# Fitting a Nanobody to a DUF302 Protein

Our target was a DUF302 domain-containing protein from Gammaproteobacteria, with this sequence: MNLPKPGKGAFFLTALLLSTLVLPASPGWTQTLPKPEVVGSSWVYKTQGLYHNVRDDLVQAIQDEGLVISYTAHLASMLRRTADATGAKKQVYENAESLLFCSAELTYELTLSNPHNITLCPYSISIYTLSETPDTVNLSIRAPELEQADYAAVHQLLEQIIAGTLSW

And here is the nanobody we started from: QVQLQESGGGLVQPGGSLRLSCAASGSISSINTMGWYRQAPGKQRELVAAIRSDGRTKYADSVKGRFTISRDNAKNTVYLQMNSLKPEDTAVYYCTANDIYTDERYWGQGTQVTVSS

Structure prediction before any mutation:
């Protein structure tokens, strides 16, 4: 089943024609995306809820963009399995995963523009709960390189997915 | 695998009401979110409403206040009560169910809703 594409293109074209720096919020969502907390190399969005419910919301938002999750990194599980070997004494996360996905259409456009943009795929969103606050679910992305024009479309897609996840 | 069976579609006049049902069967123990999407001829498929097993709901702006999604977890059945129907609501309505372990989304065959004088 194919997800619709025309709305995204229309928004890009409209923003260019207006010659303004203000971009509209993602179409189709009833809530504006809150400002992330910027922590080191991460932009962090928070919501309250059970991990599995928010994770399901995230998976649905990725799939509603017509994307397939190509890989899931099970980070909390990996850290627990390696704790004895590394001497780790503290369990930082109750749950932690990174979901990896790519857009075939966006990747084609980016690599046509510059073939070294292949390093932008896969995109990822990390979802995790800290052991101290298991009802606070974090959604994070790597801090965008906003001075890189080619990354702006990737960042907009990631924001659309996070907004869809948080619109519950 | 999960099978989804929709029912309750049909022809209705503007301002009328319909109630859609969707029963899930098969390997349903890991189904969390169920929902309804619709696709009108020549248009892109869109989310109408979704409901999690904990009862939390989400609606498209175009149906908010007119449609109500509900769920009977014991029967693994989701319902869509559609009130104040408009010609713009004419579409094939698809039931969906999300599996939290496989990240699979299951789709029903669809049921036609037609709102016309």
């Amino acid at each position: 089943m194919n997800l619709p594409k025309p709305g995204k293109g229309a928004f890009f074209l409209t923003a260019l024609l207006l010659s303004t720096l203000v971009l509209p919020a993602s179409p189709g969502w009833t809530q504006t995306l809150p400002k992330p907390e910027v922590v080191g190399s991460s932009w962090v969005y928070k919501t309250q809820g059970l991990y599995h419910n928010v994770r399901d919301d995230l998976v649905q938002a990725i799939q509603d963009e017509g994307l397939v999750i190509s890989y899931t990194a099970h980070l909390a599980s990996m850290l627990r399995r390696t704790a004895d070997a590394t001497g780790a004494k503290k369990q930082v996360y109750e749950n932690a995963e990174s979901l990896l996905f790519c857009s075939a259409e966006l990747t084609y456009e980016l690599t046509l523009s510059n073939p070294h943009n292949i390093t932008l795929c896969p995109y990822s969103i990390s979802i995790y709960t800290l052991s101290e606050t298991p009802d606070t679910v974090n959604l994070s992305i790597r801090a965008p390189e906003l001075e890189q024009a080619d990354y702006a479309a990737v960042h907009q897609l990631l924001e659309q997915i996070i907004a869809g996840t948080l619109s519950w | 695998q999960v099978q989804l069976q929709e029912s309750g579609g049909g022809l209705v006049q503007p301002g009328g009401s319909l109630r859609l049902s969707c029963a899930a069967s098969g390997s349903i123990s890991s189904i969390n979110t169920m929902g309804w999407y619709r696709q009108a001829p020549g248009k892109q498929r869109e989310l109408v409403a979704a409901i999690r097993s904990d009862g939390r709901t989400k609606y498209a702006d175009s149906v908010k206040g007119r449609f109500t999604i509900s769920r009977d977890n014991a029967k693994n059945t989701v319902y869509l009560q559609m009130n104040s129907l408009k010609p713009e609501d004419t579409a094939v309505y698809y039931c969906t169910a999300n599996d939290i372990y496989t990240d699979e989304r299951y789709w029903g065959q669809g049921t036609q809703v037609t709102v016309s004088s």

The site centered on a target helix from Asn53 to Asp64, rich in acids and amides, with basic Arg55 and hydrophobic Val59 among them. The target's Leu50, Ile69, Thr72 and Trp168 bordered it. I'll number each chain sequentially, without an antibody numbering scheme.

All the structures and binding effects I'll describe were computed, and none was tested experimentally. Each mutant was built on the best design so far, which I'll call the reference.

## CDR1 and CDR2 beside the helix

Let's begin with N32D and R52N, made together. The binder's Asn32 had hydrogen-bonded to target Asn53 and Asp56, while its Arg52 had formed a salt bridge with Asp57 and rested against Asn53 and Trp168. In this model, the pair appeared to leave the binder far worse at binding. No reliable pose emerged. Adding an acid and removing a base beside two target aspartates plausibly created repulsion, though we can't apportion the blame.

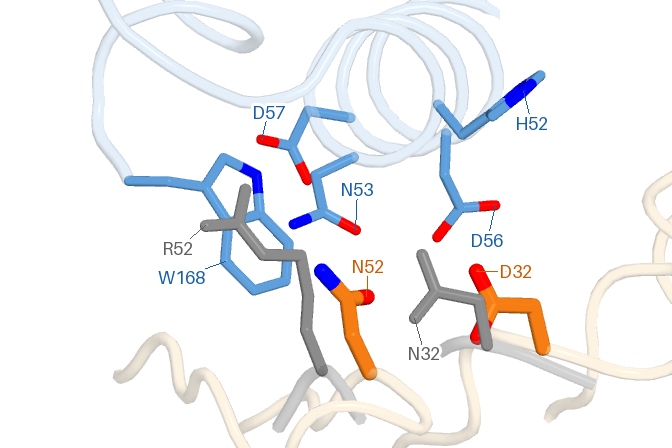
N32D and R52N near target Asn53, Asp56, Asp57 and Trp168, with old side chains gray, new ones orange and target residues blue. These views use one predicted model apiece and draw its polar contacts as dashes; a bond that most other predictions lack is treated as absent in the text.

Next came I51L with R56Y. Binder Ile51 had grazed target Trp168, and binder Arg56 had lain against that tryptophan and hydrogen-bonded to its backbone. This mutant was expected to bind about as avidly as the reference, which we kept. Leu51 made no lasting contact and Tyr56 only brushed Trp168, but binder Asn98 gained a hydrogen bond to target Asp56, perhaps offsetting the losses.

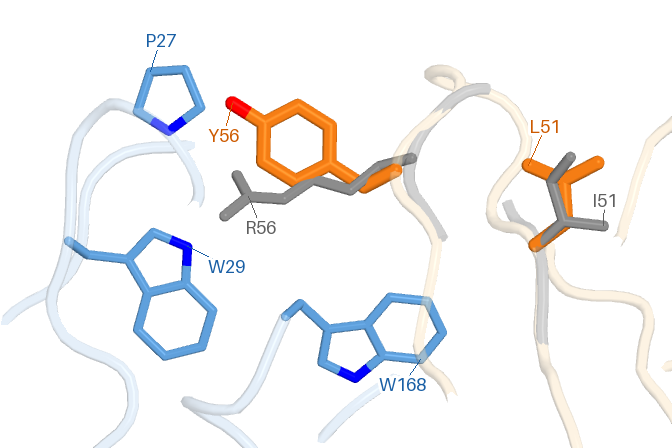
I51L and R56Y near target Pro27, Trp29 and Trp168, with the old binder laid onto the new pose.

## CDR3 and the tryptophan edge

Now take I100Y with R105Y. The binder's Ile100 had skimmed target Arg55 and Asp56, and its Arg105 had held Asp64 by a salt bridge and the Gln60 backbone by a hydrogen bond. The predicted effect on binding: probable impairment. Tyr100 remained peripheral, while Tyr105 lay against target Val59 and Gln63 and hydrogen-bonded to Gln60. Those contacts may not have repaid the loss of the salt bridge and of binder Asn98's bond to Gln60.

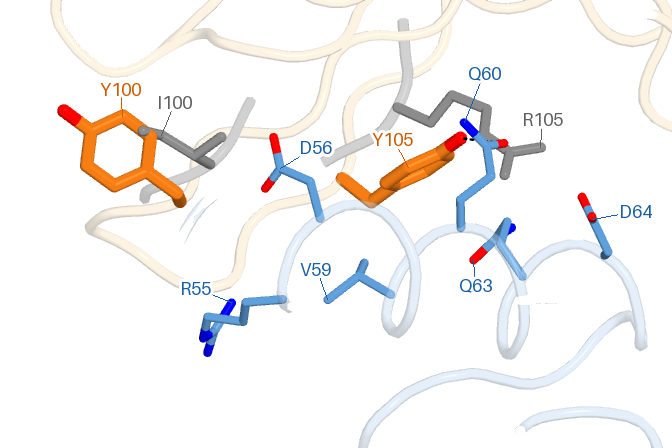
I100Y and R105Y with target Arg55, Asp56, Val59, Gln60, Gln63 and Asp64.

A50V enlarged a binder alanine that sat against target Trp168. In the model, it appeared to leave the binder worse at binding. Val50 still met the tryptophan, but binder Thr33 no longer did, so the branched side chain may have crowded a shared surface.

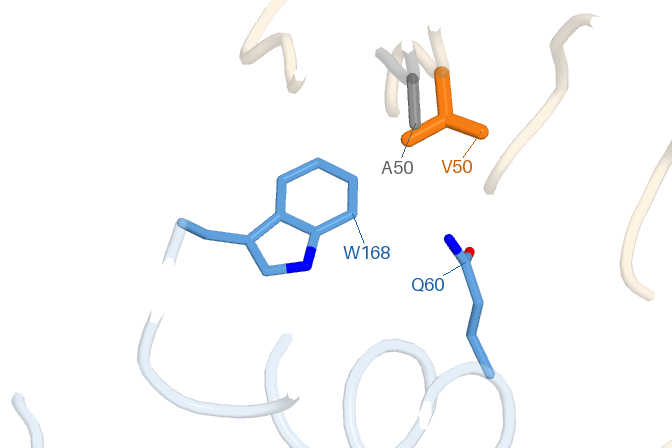
A50V beside target Gln60 and Trp168.

## Around target Asn53, Asp56 and Asp57

Still on the starting design, N32Y put an aromatic ring in place of the binder amide that bonded to target Asn53 and Asp56. This binder was predicted to bind far less avidly than the reference. It could not be placed with confidence, so I can only suggest that tyrosine was too bulky for this close polar contact.

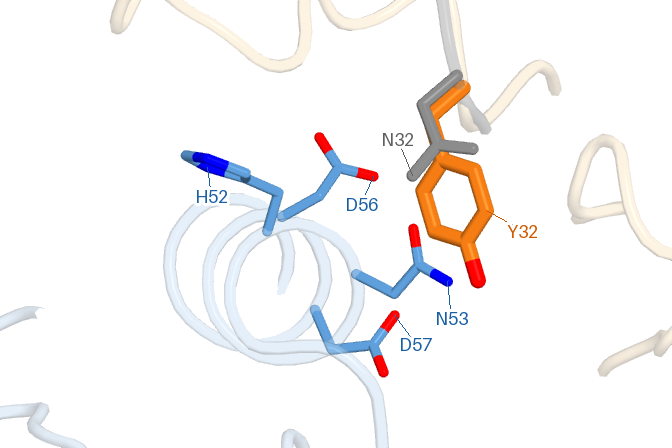
N32Y with target His52, Asn53, Asp56 and Asp57.

R52Y put the same ring in place of the binder arginine that paired with target Asp57 and leaned on Asn53 and Trp168. The computed verdict: probable improvement, and this became the reference. Tyr52 lay against Asn53 and Asp57 and hydrogen-bonded to the latter.

The pose shifted too. Target Trp168 lost its packing with binder Thr33 and Ala50 and its backbone bond to Arg56, but met framework Leu47. Binder Thr33 settled against target Asp56, and binder Asp54 against target Leu50. Tyrosine offers both a flat face and a hydroxyl donor, which may have seated the binder well enough to outweigh the lost salt bridge.

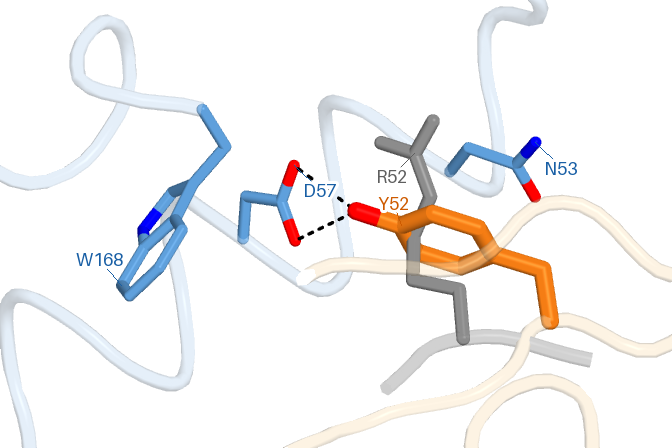
R52Y with target Asn53, Asp57 and Trp168.

## CDR3 and CDR2 along the helix

On that background came N98L with I100K. In the shifted pose, binder Asn98 had only grazed target Asp56 and Gln60, and binder Ile100 had rested on target His52. In this model, the pair appeared to make a better binder, and both mutations were carried forward. Leu98 fitted against target Asp56 and Val59, and Lys100 used its backbone to hydrogen-bond to target Arg55. Binder Asp103 also reached Val59, and binder Arg56 took over the Leu50 contact. Covering the hydrophobic valine is an attractive explanation, but neither mutation was tested alone.

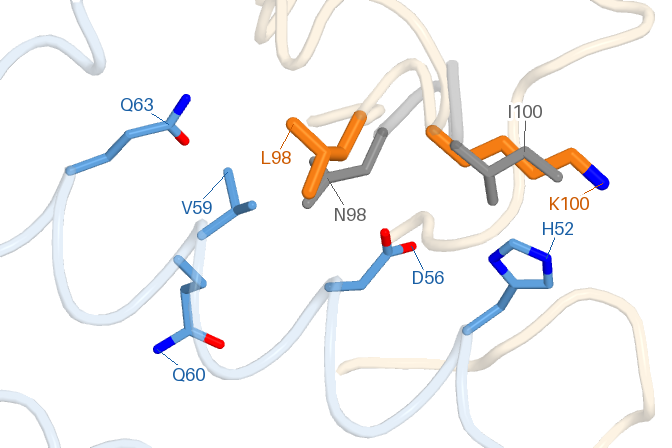
N98L and I100K with target His52, Asp56, Val59, Gln60 and Gln63.

Y52N with L98G then shrank two binder side chains: the tyrosine on target Asn53 and Asp57, and the leucine on Asp56 and Val59. The mutant was expected to bind much less avidly than the reference. Both new residues hardly reached the target, the pose moved, and binder Asn32 and Thr33 lost contacts with Asp56. Removing so much packing surface probably unseated the binder.

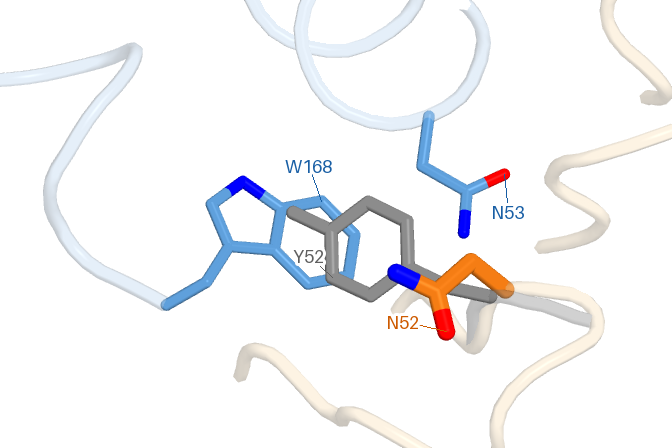
Y52N near target Asn53 and Trp168, with the old binder laid onto the new pose.

What about Y52D alone? It exchanged the same ring, and its hydrogen bond to target Asp57, for a short carboxylate. The prediction: probable impairment, and a large one. Asp52 hydrogen-bonded to target Asn53, but the pose shifted, separating binder Leu47 from Trp168 and breaking a salt bridge between binder Lys58 and Asp57. Lost packing and repulsion from Asp57 likely both contributed.

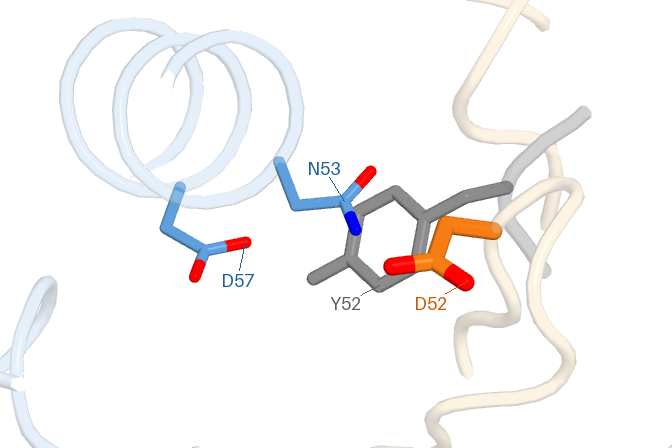
Y52D with target Asn53 and Asp57.

## Between the helix and target Trp168

K58H changed that binder lysine, which in the reference paired with target Asp57, hydrogen-bonded to Gln60 and lay along Trp168. In the model, it appeared to leave the binder far worse at binding. His58 touched Trp168 and bonded to its backbone, but held neither helix residue. Histidine is shorter and mostly neutral, so it presumably lacked the reach and charge to do so.

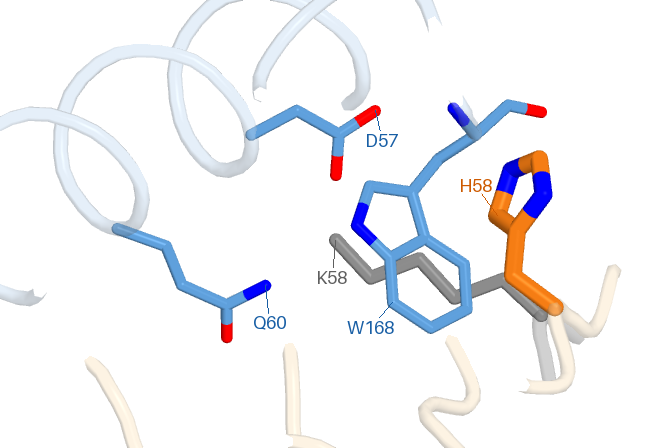
K58H with target Asp57, Gln60 and Trp168.

T33V with K58P replaced the same lysine along with binder Thr33, which had nestled against target Asp56 and bonded to it through both side chain and backbone. This mutant was predicted to bind far less avidly than the reference, and it had no dependable pose. Valine lacks threonine's hydroxyl, while proline removes the charge and can distort a strand. Either could have been responsible.

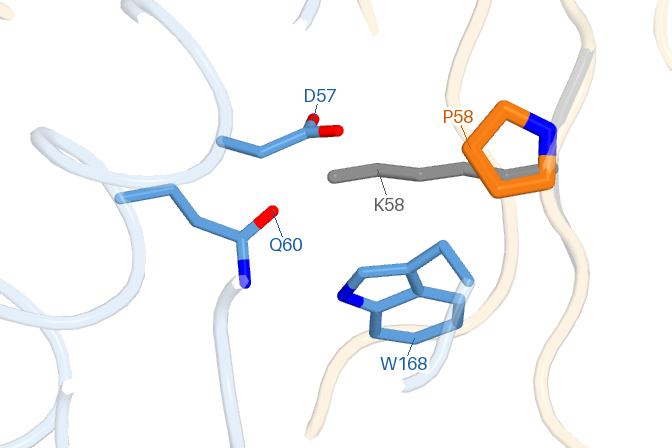
K58P near target Asp57, Gln60 and Trp168, with the mutant laid onto the earlier design's pose.

## The patch at target Arg55 and Ile69

D103G removed a CDR3 side chain that formed a salt bridge with target Arg55 and touched Val59 and Ile69; the residue's backbone bonded to Gln63. The modeled effect: probable impairment. Gly103 retained only the backbone bond, suggesting that the side chain's charge, its packing or both had been useful.

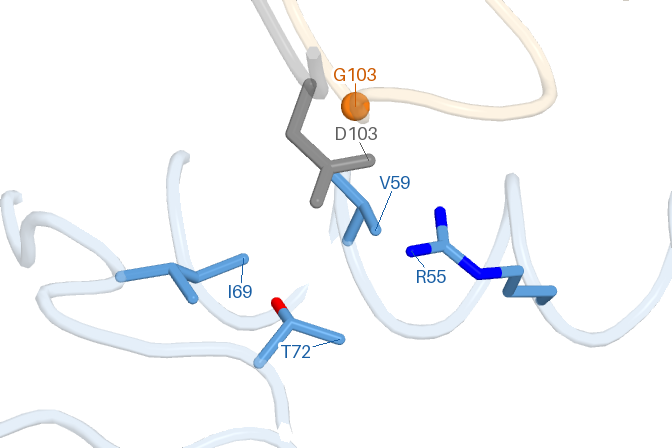
D103G with target Arg55, Val59, Ile69 and Thr72.

Another mutant combined D103L with Y52D, replacing the binder's partners for target Arg55 and Asp57, respectively. In this model, the combination appeared to make binding far worse, and no trustworthy pose was found. Because Y52D had been so damaging alone, we learned little about leucine at binder position 103.

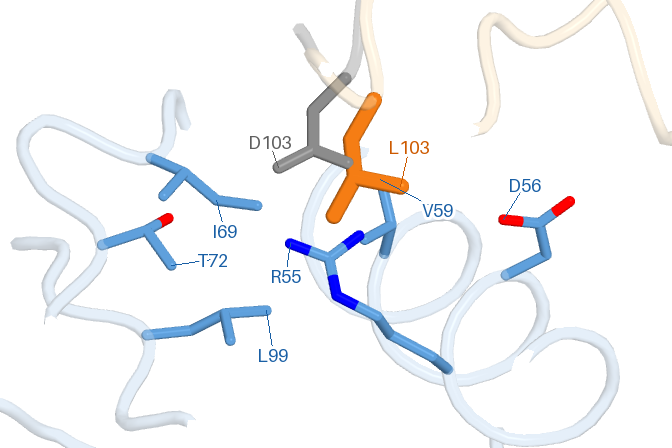
D103L near target Arg55, Val59, Ile69 and Thr72, with the mutant laid onto the earlier design's pose.

D103E lengthened the binder acid facing target Arg55 by one methylene. The mutant was expected to bind about as avidly as the reference, so aspartate stayed. Glu103 preserved the salt bridge, packing and backbone bond, and added packing against Arg55 and a hydrogen bond to target Thr72. Apparently either acid could do the job, with no clear return on the extra contacts.

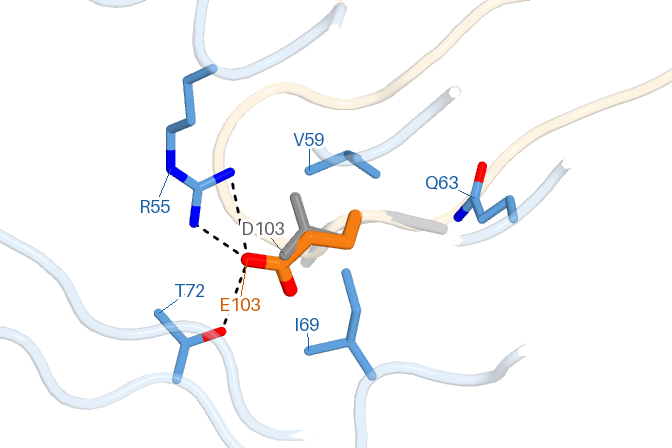
D103E with target Arg55, Val59, Gln63, Ile69 and Thr72.

## The rim at target Leu50 and Asn53

N32T brought a small, branched alcohol to the position where binder Asn32 hydrogen-bonded to target Asn53 and Asp56 and pressed against the latter. The computed effect on binding: probable improvement, giving us a new reference. Thr32 kept only the hydrogen bond to Asp56, and the backbone bonds from binder Thr33 and Lys100 to the target disappeared. The contacts don't explain this gain.

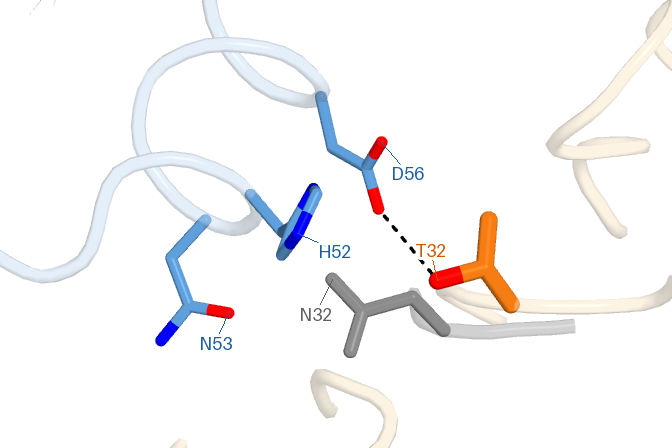
N32T with target His52, Asn53 and Asp56.

D54E with Y59F altered binder Asp54, which hydrogen-bonded to target Asn53, and binder Tyr59, which just brushed Trp168. In the model, the pair appeared to leave binding little changed, and the reference stood. Glu54 kept the bond and reached target Leu50, while Phe59 stayed at the margin. These conservative changes probably preserved what mattered.

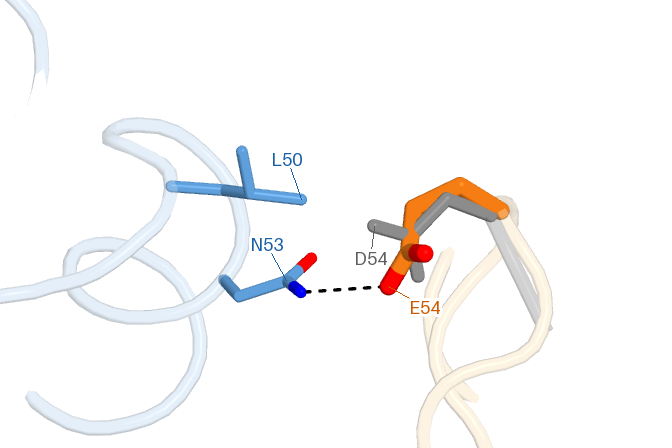
D54E near target Leu50 and Asn53, with the old binder laid onto the new pose.

## The interface as a whole

The best design carried N32T, R52Y, N98L and I100K, and was predicted to bind far better than the start, with a confidently modeled interface.

Here is its sequence: QVQLQESGGGLVQPGGSLRLSCAASGSISSITTMGWYRQAPGKQRELVAAIYSDGRTKYADSVKGRFTISRDNAKNTVYLQMNSLKPEDTAVYYCTALDKYTDERYWGQGTQVTVSS

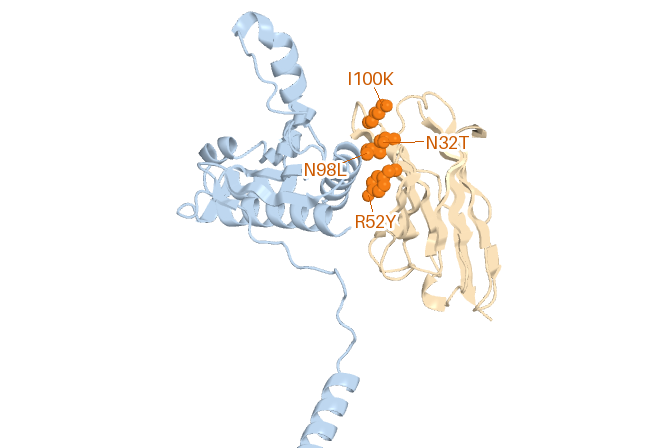
The final complex, with the target pale blue, the binder pale orange and the side chains changed by N32T, R52Y, N98L and I100K as orange spheres.

So what did this target want? Opposite its Asp56, the predictions favored small hydrogen-bonding side chains, with threonine at binder positions 32 and 33. Opposite its Asp57, they favored tyrosine at 52 and a long, positive lysine at 58, which also reached Gln60 and Trp168. In CDR3, they favored Leu98 over target Val59, introduced together with Lys100, and either acid at 103 facing target Arg55. Binder Arg105 was retained, though its replacement was never tested alone.

The predictions argued against a bulky ring at binder position 32, valine at 50 in the starting pose, histidine at 58 and glycine at 103. They also strongly disfavored a short acid at 52, where this acidic helix seemed best served by a side chain that could both cover its surface and donate a hydrogen bond.